Target, an HD domain-containing protein from Methylocystaceae: MSTIDRAIEIATEAHAGQTDKAGEPYILHPLRVAACLPEGEARIVGVLHDVVEDTPWTIEQLRAEGFSEAVLAGVDAVTRRDGESYGDFIVRAGRDPIGREVKIADLADNMDLSRLTEVTEKDRRRRVKYQGALALLS

Starting nanobody, numbered sequentially along its chain: QVQLQESGGGLVQAGGSLRLSCVASGRDFGVIIMVWFRQAPGKERKFVAAIFFGKLEFAESVKGRFTISRDNAKNTVHLQMNSLKPEDTAVYYCHSFTYRNFREYWGKGTQVTVSS

This is the structural model for those sequences.
């Protein structure tokens, strides 16, 4: 079975060269998300939660790495599908117990505007969307 | 618990160089990523450079002038700052996450002053 160390290695390599809205290395986001989650499979999913969505990695590649089916289900639950409305995505993510915890932590990190040099109207609209998503998962 | 300690700051003339060090110490020496941030007076803290698993990332304002390296045996990261400009004047902070407890750590900072 693959470990938290392997998950961190994959995520740092996969997100290399990506930056967040504040211009910081993207990898800092999944690390902050993982820091809010309990040790074990949830923390592994927290580290990996954007790897499939934002990089060329696939669920099948993660399976080949030896991650558990619970980890794979959690990552899949928090990966938005083509043609899936945002509301349907949030409901589906909440059905997986690991996916729910991870998505709550992810939304909390995304709503933290204090790291932005300038807060735009687009940023405020995204925060409202995230607040709605968090209410659906609570 | 991990402690991060910066050193190597000081006063330097424009065009000069400085080498900063950040030493990680404590019971959990393993760090995931080592990041340098800087904060100019009255400004928000800004990303400078990072090193993780042999990958390097730099802010656009320092690309080509700064380099970063890691000595894993000593849990030390170095920031080599060349061709310094007055705009590089700031307190430089070291930042990291640790493997085992996933905790964020910040150093106390080291002052870099670049005179014209």
């Amino acid at each position: 079975m693959s470990t938290i160390d392997r998950a961190i290695e994959i995520a740092t390599e996969a997100h290399a060269g990506q930056t967040d809205k504040a211009g910081e290395p993207y990898i800092l986001h999944p690390l902050r998300v993982a820091a809010c989650l309990p040790e074990g499979e949830a923390r592994i999913v927290g580290v990996l939660h954007d790897v499939v969505e934002d990089t060329p990695w696939t669920i099948e590649q993660l399976r080949a790495e030896g991650f558990s089916e619970a980890v794979l289900a959690g990552v899949d639950a928090v990966t938005r599908r083509d043609g899936e409305s945002y509301g349907d995505f949030i409901v589906r993510a909440g059905r997986d117990p690991i996916g729910r915890e991870v998505k709550i932590a992810d939304l909390a990190d995304n709503m933290d505007l204090s790291r932005l040099t300038e807060v735009t109207e687009k940023d405020r609209r995204r925060r409202v969307k995230y607040q709605g998503a968090l209410a659906l998962l609570s | 618990q991990v402690q991060l300690q910066e050193s190597g700051g000081g006063l330097v003339q424009a065009g000069g160089s400085l080498r900063l060090s950040c030493v990680a110490s404590g019971r959990d020496f393993g760090v995931i990523i080592m990041v340098w941030f800087r904060q100019a007076p009255g400004k928000e803290r800004k990303f400078v450079a990072a090193i993780f698993f042999g990958k390097l990332e730099f802010a656009e304002s320092v690309k080509g002038r700064f380099t970063i390296s890691r000595d894993n045996a000593k849990n030390t990261v170095h920031l080599q700052m060349n061709s310094l400009k007055p705009e590089d004047t700031a307190v430089y902070y070291c930042h990291s996450f640790t493997y085992r407890n996933f905790r964020e750590y910040w150093g106390k900072g080291t002052q870099v002053t670049v005179s014209s």

All structures and binding effects described here were computed, not measured.

In round 1, the model said F53W+F97W strengthened the interface with the target. In CDR3, F97 had rested on target L31 and R32, and the larger tryptophan also reached A35 along the same helix. In CDR2, position 53 traded target I8, E9 and T12 for E13. The wider coverage by W97 may explain the gain, though neither mutation was tried alone. This variant became the template, the best design so far and the base for further mutations.

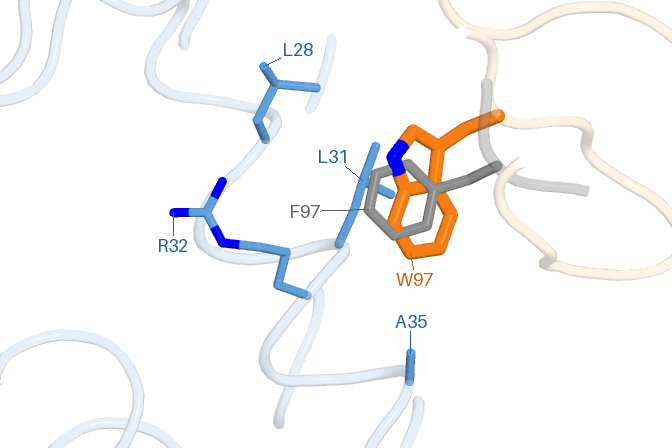
F97W beside target L28, L31, R32 and A35, with the old side chain gray, the new one orange and target residues blue. Only one of the repeated predictions is pictured each time, with dashes for its possible hydrogen bonds; only those that persist from model to model count as bonds in the text.

Round 2 put A50S+Y99M in the binder, likely making it far poorer than the template. The model could no longer place it reliably. A50 in CDR2 had only grazed target P25, whereas Y99 in CDR3 had lain against target D5 and I8, so losing that ring seemed the likelier cause. Neither mutation was kept.

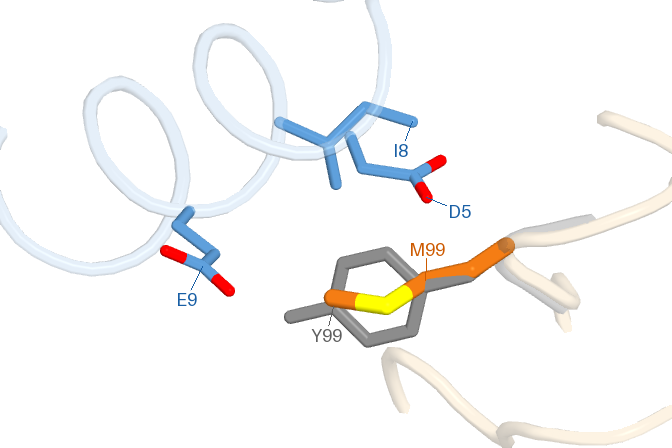
Y99M beside target D5, I8 and E9.

F52M+Y99G, in round 3, was expected to weaken the complex greatly and was discarded. F52 in CDR2 had covered target T12, A16 and P25. Replacing it with flexible methionine while deleting the Y99 side chain plausibly loosened both CDR2 and CDR3, but no dependable binding geometry emerged to show how.

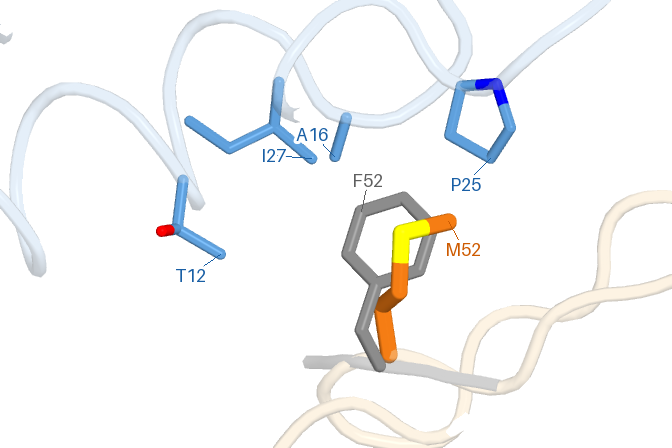
F52M laid onto the template's pose, with target T12, A16, P25 and I27.

In the E57D variant of round 4, binding was predicted to be weaker than in the template. E57 in CDR2 had hydrogen-bonded to the backbone of target G17 and leaned on P25. Aspartate only brushed target Q18, T19 and P25. It has the same charge but is one carbon shorter, which suggested that reach mattered here. E57 stayed.

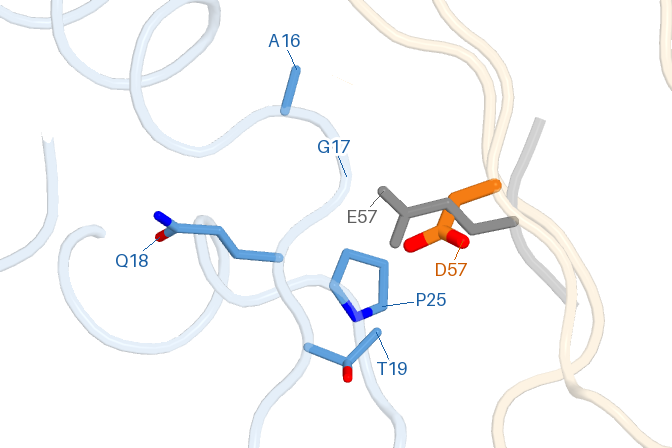
E57D beside target A16, G17, Q18, T19 and P25.

In round 5, the model said E57A+Y99L sharply weakened the interface. Alanine has no side-chain group to bond with target G17, and leucine lacks the flat ring that had met target D5 and I8. Either loss could have mattered, but the variant's placement was too uncertain to tell. The template stood.

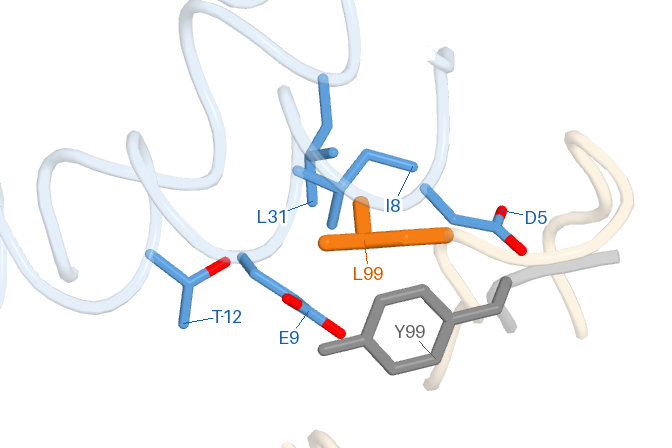
Y99L laid onto the template's pose, with target D5, I8, E9, T12 and L31.

Round 6 introduced I33L+W97F, likely a much poorer binder than the template. I33 in CDR1 had touched target L28, close to the patch under W97, and the variant found no convincing fit. The starting design had docked with F97, so suspicion fell on the altered branching at position 33, alone or combined with the smaller ring. Both mutations were dropped.

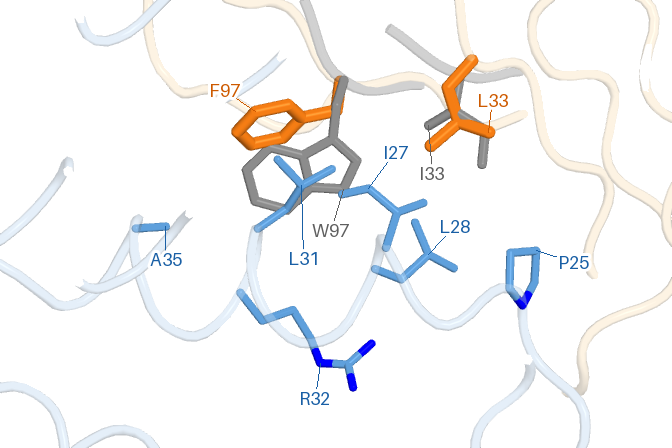
I33L+W97F laid onto the template's pose, with target P25, I27, L28, L31, R32 and A35.

W53R+E57D, in round 7, was expected to weaken the complex. W53 had lain against target E13, while arginine only skimmed E9 and T12, forming no salt bridge despite the nearby acids. D57 again lost the bond to target G17. Since E57D had hurt by itself, arginine's share was unclear, and neither was retained.

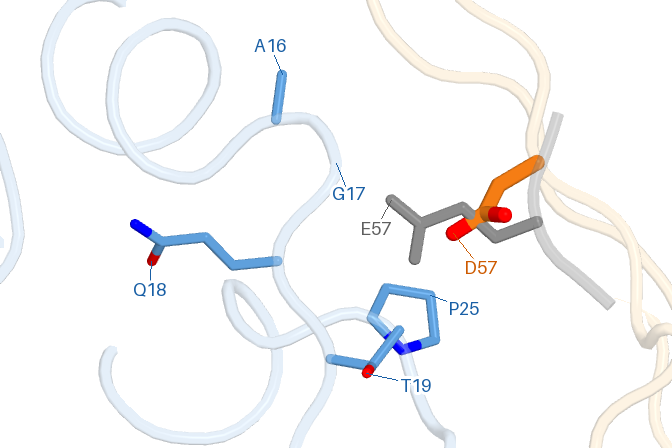
E57D with target A16, G17, Q18, T19 and P25.

In the F52Y variant of round 8, predicted binding was stronger than in the template. The ring kept target A16 and P25 and exchanged T12 for I27. Tyrosine also hydrogen-bonded to the backbone of target G17, a bond that binder E57 lost, and binder A50 settled against target P25. The added hydroxyl probably suited a site where exposed backbone borders nonpolar side chains. Y52 joined the template.

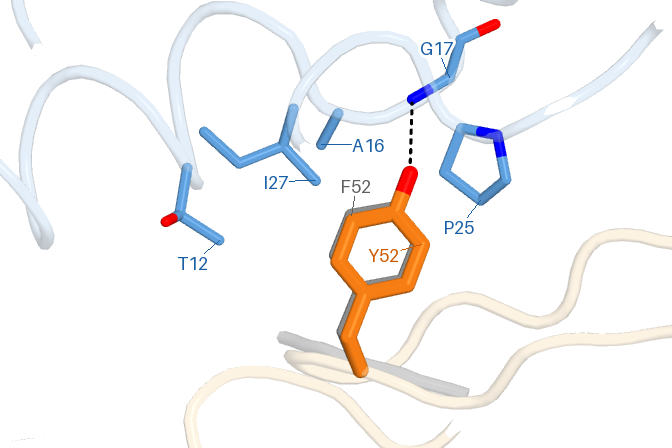
F52Y beside target T12, A16, G17, P25 and I27.

In round 9, the model said E57S+Y99T greatly weakened the interface. Serine preserved the contact with target P25, but threonine lost target I8 and scarcely reached D5. This pointed to the uncovered helix surface beneath position 99 as the larger problem. The pair was rejected.

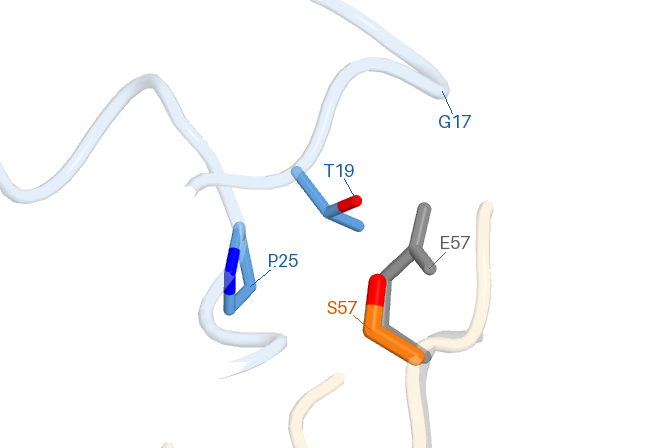
E57S beside target G17, T19 and P25.

Round 10 placed E57Y+W97V in the binder, likely leaving it far poorer than the template. Y57 spread over target G17, T19 and P25 and bonded to the G17 backbone, but binder Y52 lost its own bond there. Valine held target L31 and gave up R32 and A35. The new loop contacts apparently could not repay those losses, and the template was unchanged.

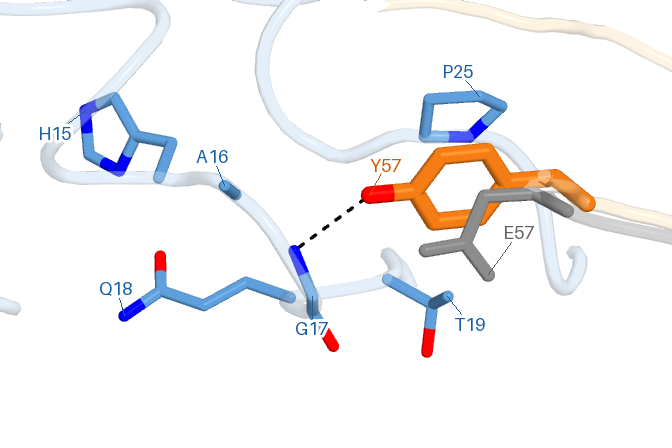
E57Y beside target H15, A16, G17, Q18, T19 and P25.

W53F+K55I, in round 11, was expected to strengthen the complex, and both mutations were carried forward. W53 had by then been touching target E9, T12 and E13, and phenylalanine kept T12 and E13. Also in CDR2, position 55 met target A16 before and after. Isoleucine may suit that methyl side chain better than charged lysine, but the contacts alone did not explain the gain.

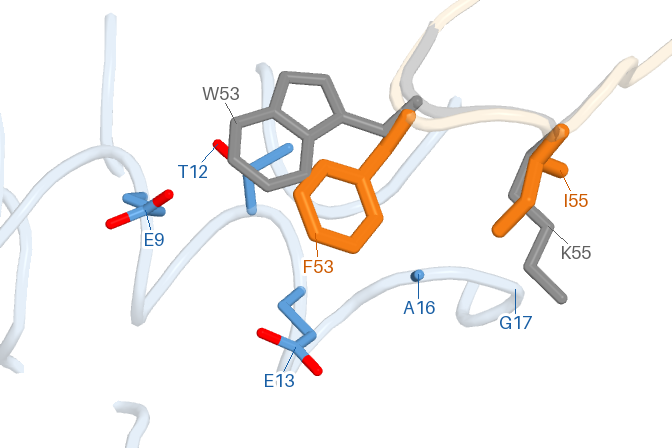
W53F+K55I beside target E9, T12, E13, A16 and G17.

In the E57D+Y99F variant of round 12, computed binding was weaker than in the template. E57 had regained its bond to target G17 in this template, and aspartate lost it while keeping P25. F99 held target D5 and I8 and added E9. The setback resembled that of E57D alone, hinting that the ring at 99 mattered more than its hydroxyl. Neither mutation was adopted.

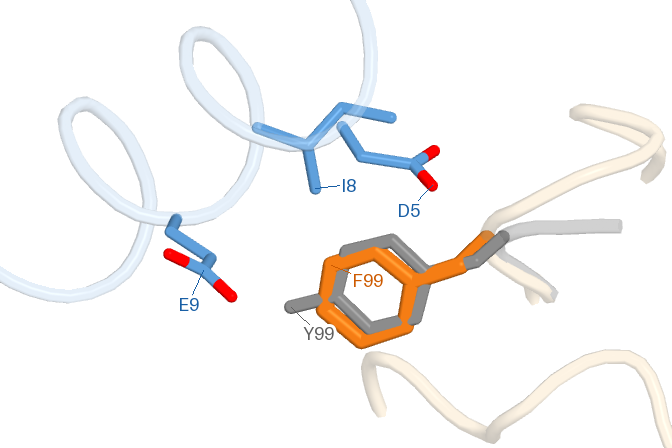
Y99F beside target D5, I8 and E9.

In round 13, the model said Y99L+F102Y severely weakened the interface. L99 still touched target D5 and I8. In CDR3, Y102 kept target I8, L31, A34, A35 and R43, added I4 and V47, and bonded to the L31 backbone. These contacts did not account for the drop, which might reflect the lost ring at 99 or a hydroxyl buried in a largely nonpolar pocket. The template stood.

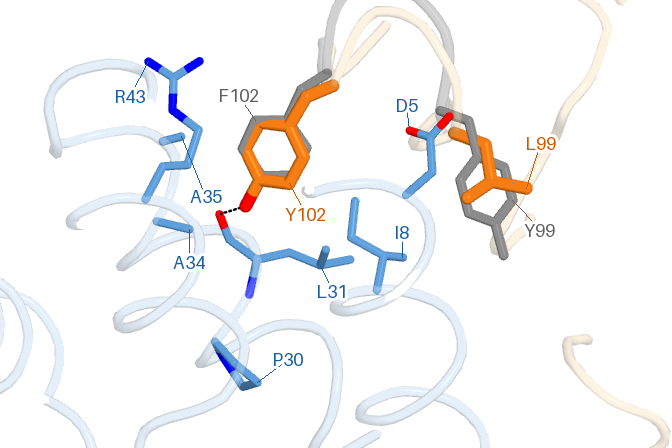
Y99L+F102Y beside target D5, I8, P30, L31, A34, A35 and R43.

Round 14 brought W97F+Y99V, likely a far poorer binder than the template. F97 retained target L31 and R32 but lost A35, and V99 left target I8 and hardly met D5. Shrinking both side chains presumably loosened CDR3's hold on the target helices, and the pair was set aside.

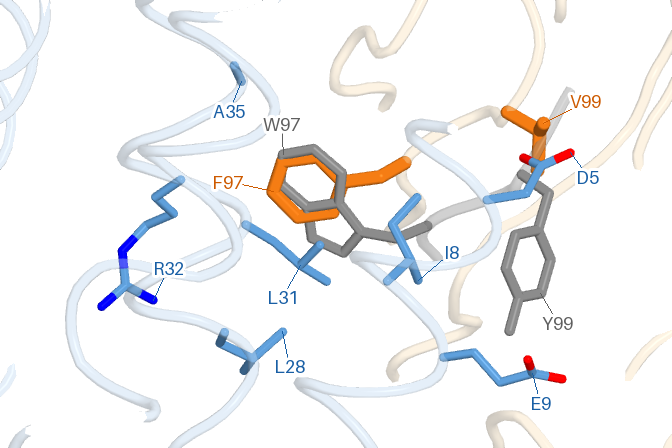
W97F+Y99V beside target D5, I8, E9, L28, L31, R32 and A35.

E57I, in round 15, was expected to weaken the complex greatly. The binder shifted to a different pose, with isoleucine against target I27 in place of glutamate's G17 bond and P25 contact. A branched, nonpolar side chain seemed ill suited to the original loop site, so E57 remained.

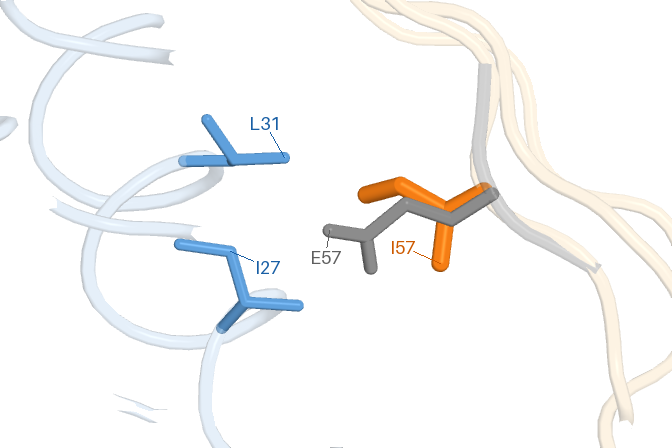
E57I with the old binder laid onto the new pose, beside target I27 and L31.

In the F53V+F102L variant of round 16, binding was predicted to be stronger than in the template. Valine kept target T12 and released E13. Leucine kept target I8, L31 and A34 and released A35 and R43. Smaller side chains may have seated more easily, though the contacts offered no clear reason and neither mutation was isolated. Both entered the template.

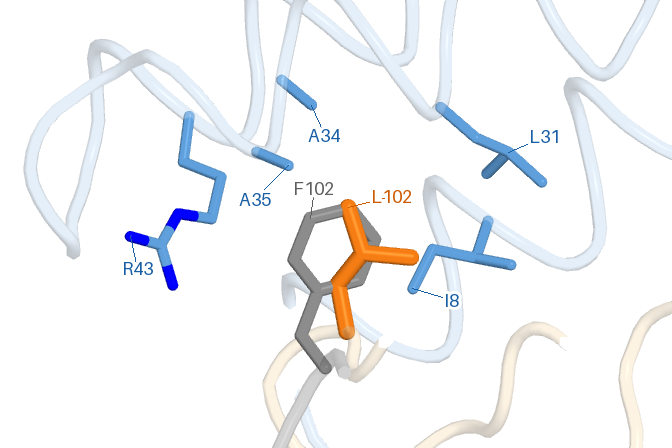
F102L beside target I8, L31, A34, A35 and R43.

Round 17 put V35I+L102F in the binder, likely making it much poorer than the template. Position 35 in CDR1 touched target L28 either way, while F102 added target A35, R43 and V47 to leucine's contacts. Earlier templates had tolerated F102, so crowding by isoleucine's extra carbon may have contributed. Broader contact had not meant a better predicted fit, and neither mutation was kept.

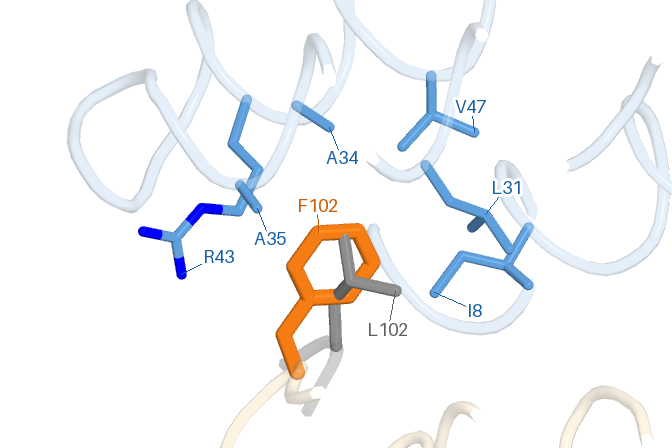
L102F beside target I8, L31, A34, A35, R43 and V47.

The best design was the template from round 16, which carried F52Y+F53V+K55I+F97W+F102L and was predicted to bind far better than the starting nanobody.

Final sequence: QVQLQESGGGLVQAGGSLRLSCVASGRDFGVIIMVWFRQAPGKERKFVAAIYVGILEFAESVKGRFTISRDNAKNTVHLQMNSLKPEDTAVYYCHSWTYRNLREYWGKGTQVTVSS

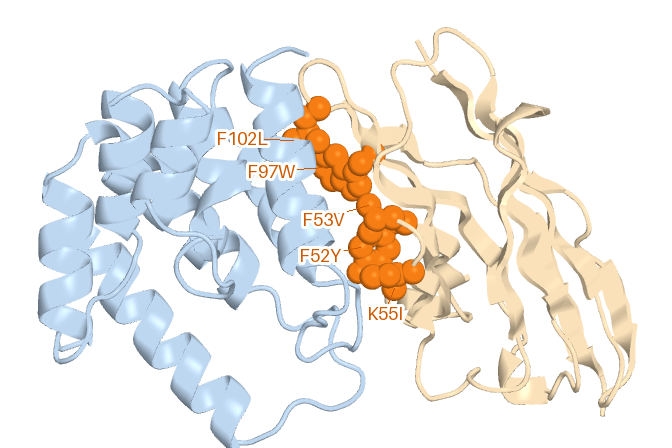
The whole final complex, with the target pale blue, the binder pale orange and side chains that differ from the start as orange spheres.

Against the target's helices, the predictions favored a CDR3 with large rings and a compact hydrophobic residue: W97 across target L31, R32 and A35, Y99 on target D5 and I8, and L102 among target I8, L31 and A34. Around the target's loop, they favored a CDR2 combining packing with backbone hydrogen bonding, with Y52 bonded to target G17 and the long, polar E57 lying on P25 within reach of G17. Modest nonpolar side chains completed the surface, with V53 on target T12, I55 on target A16, and I33 and V35 on target L28.

The predictions disfavored shortening E57 to aspartate or replacing it with isoleucine. On the less certain evidence of paired mutations, they also disfavored removing the ring at 99, shrinking W97, placing tyrosine at 102, and reshaping the CDR1 side chains that faced target L28.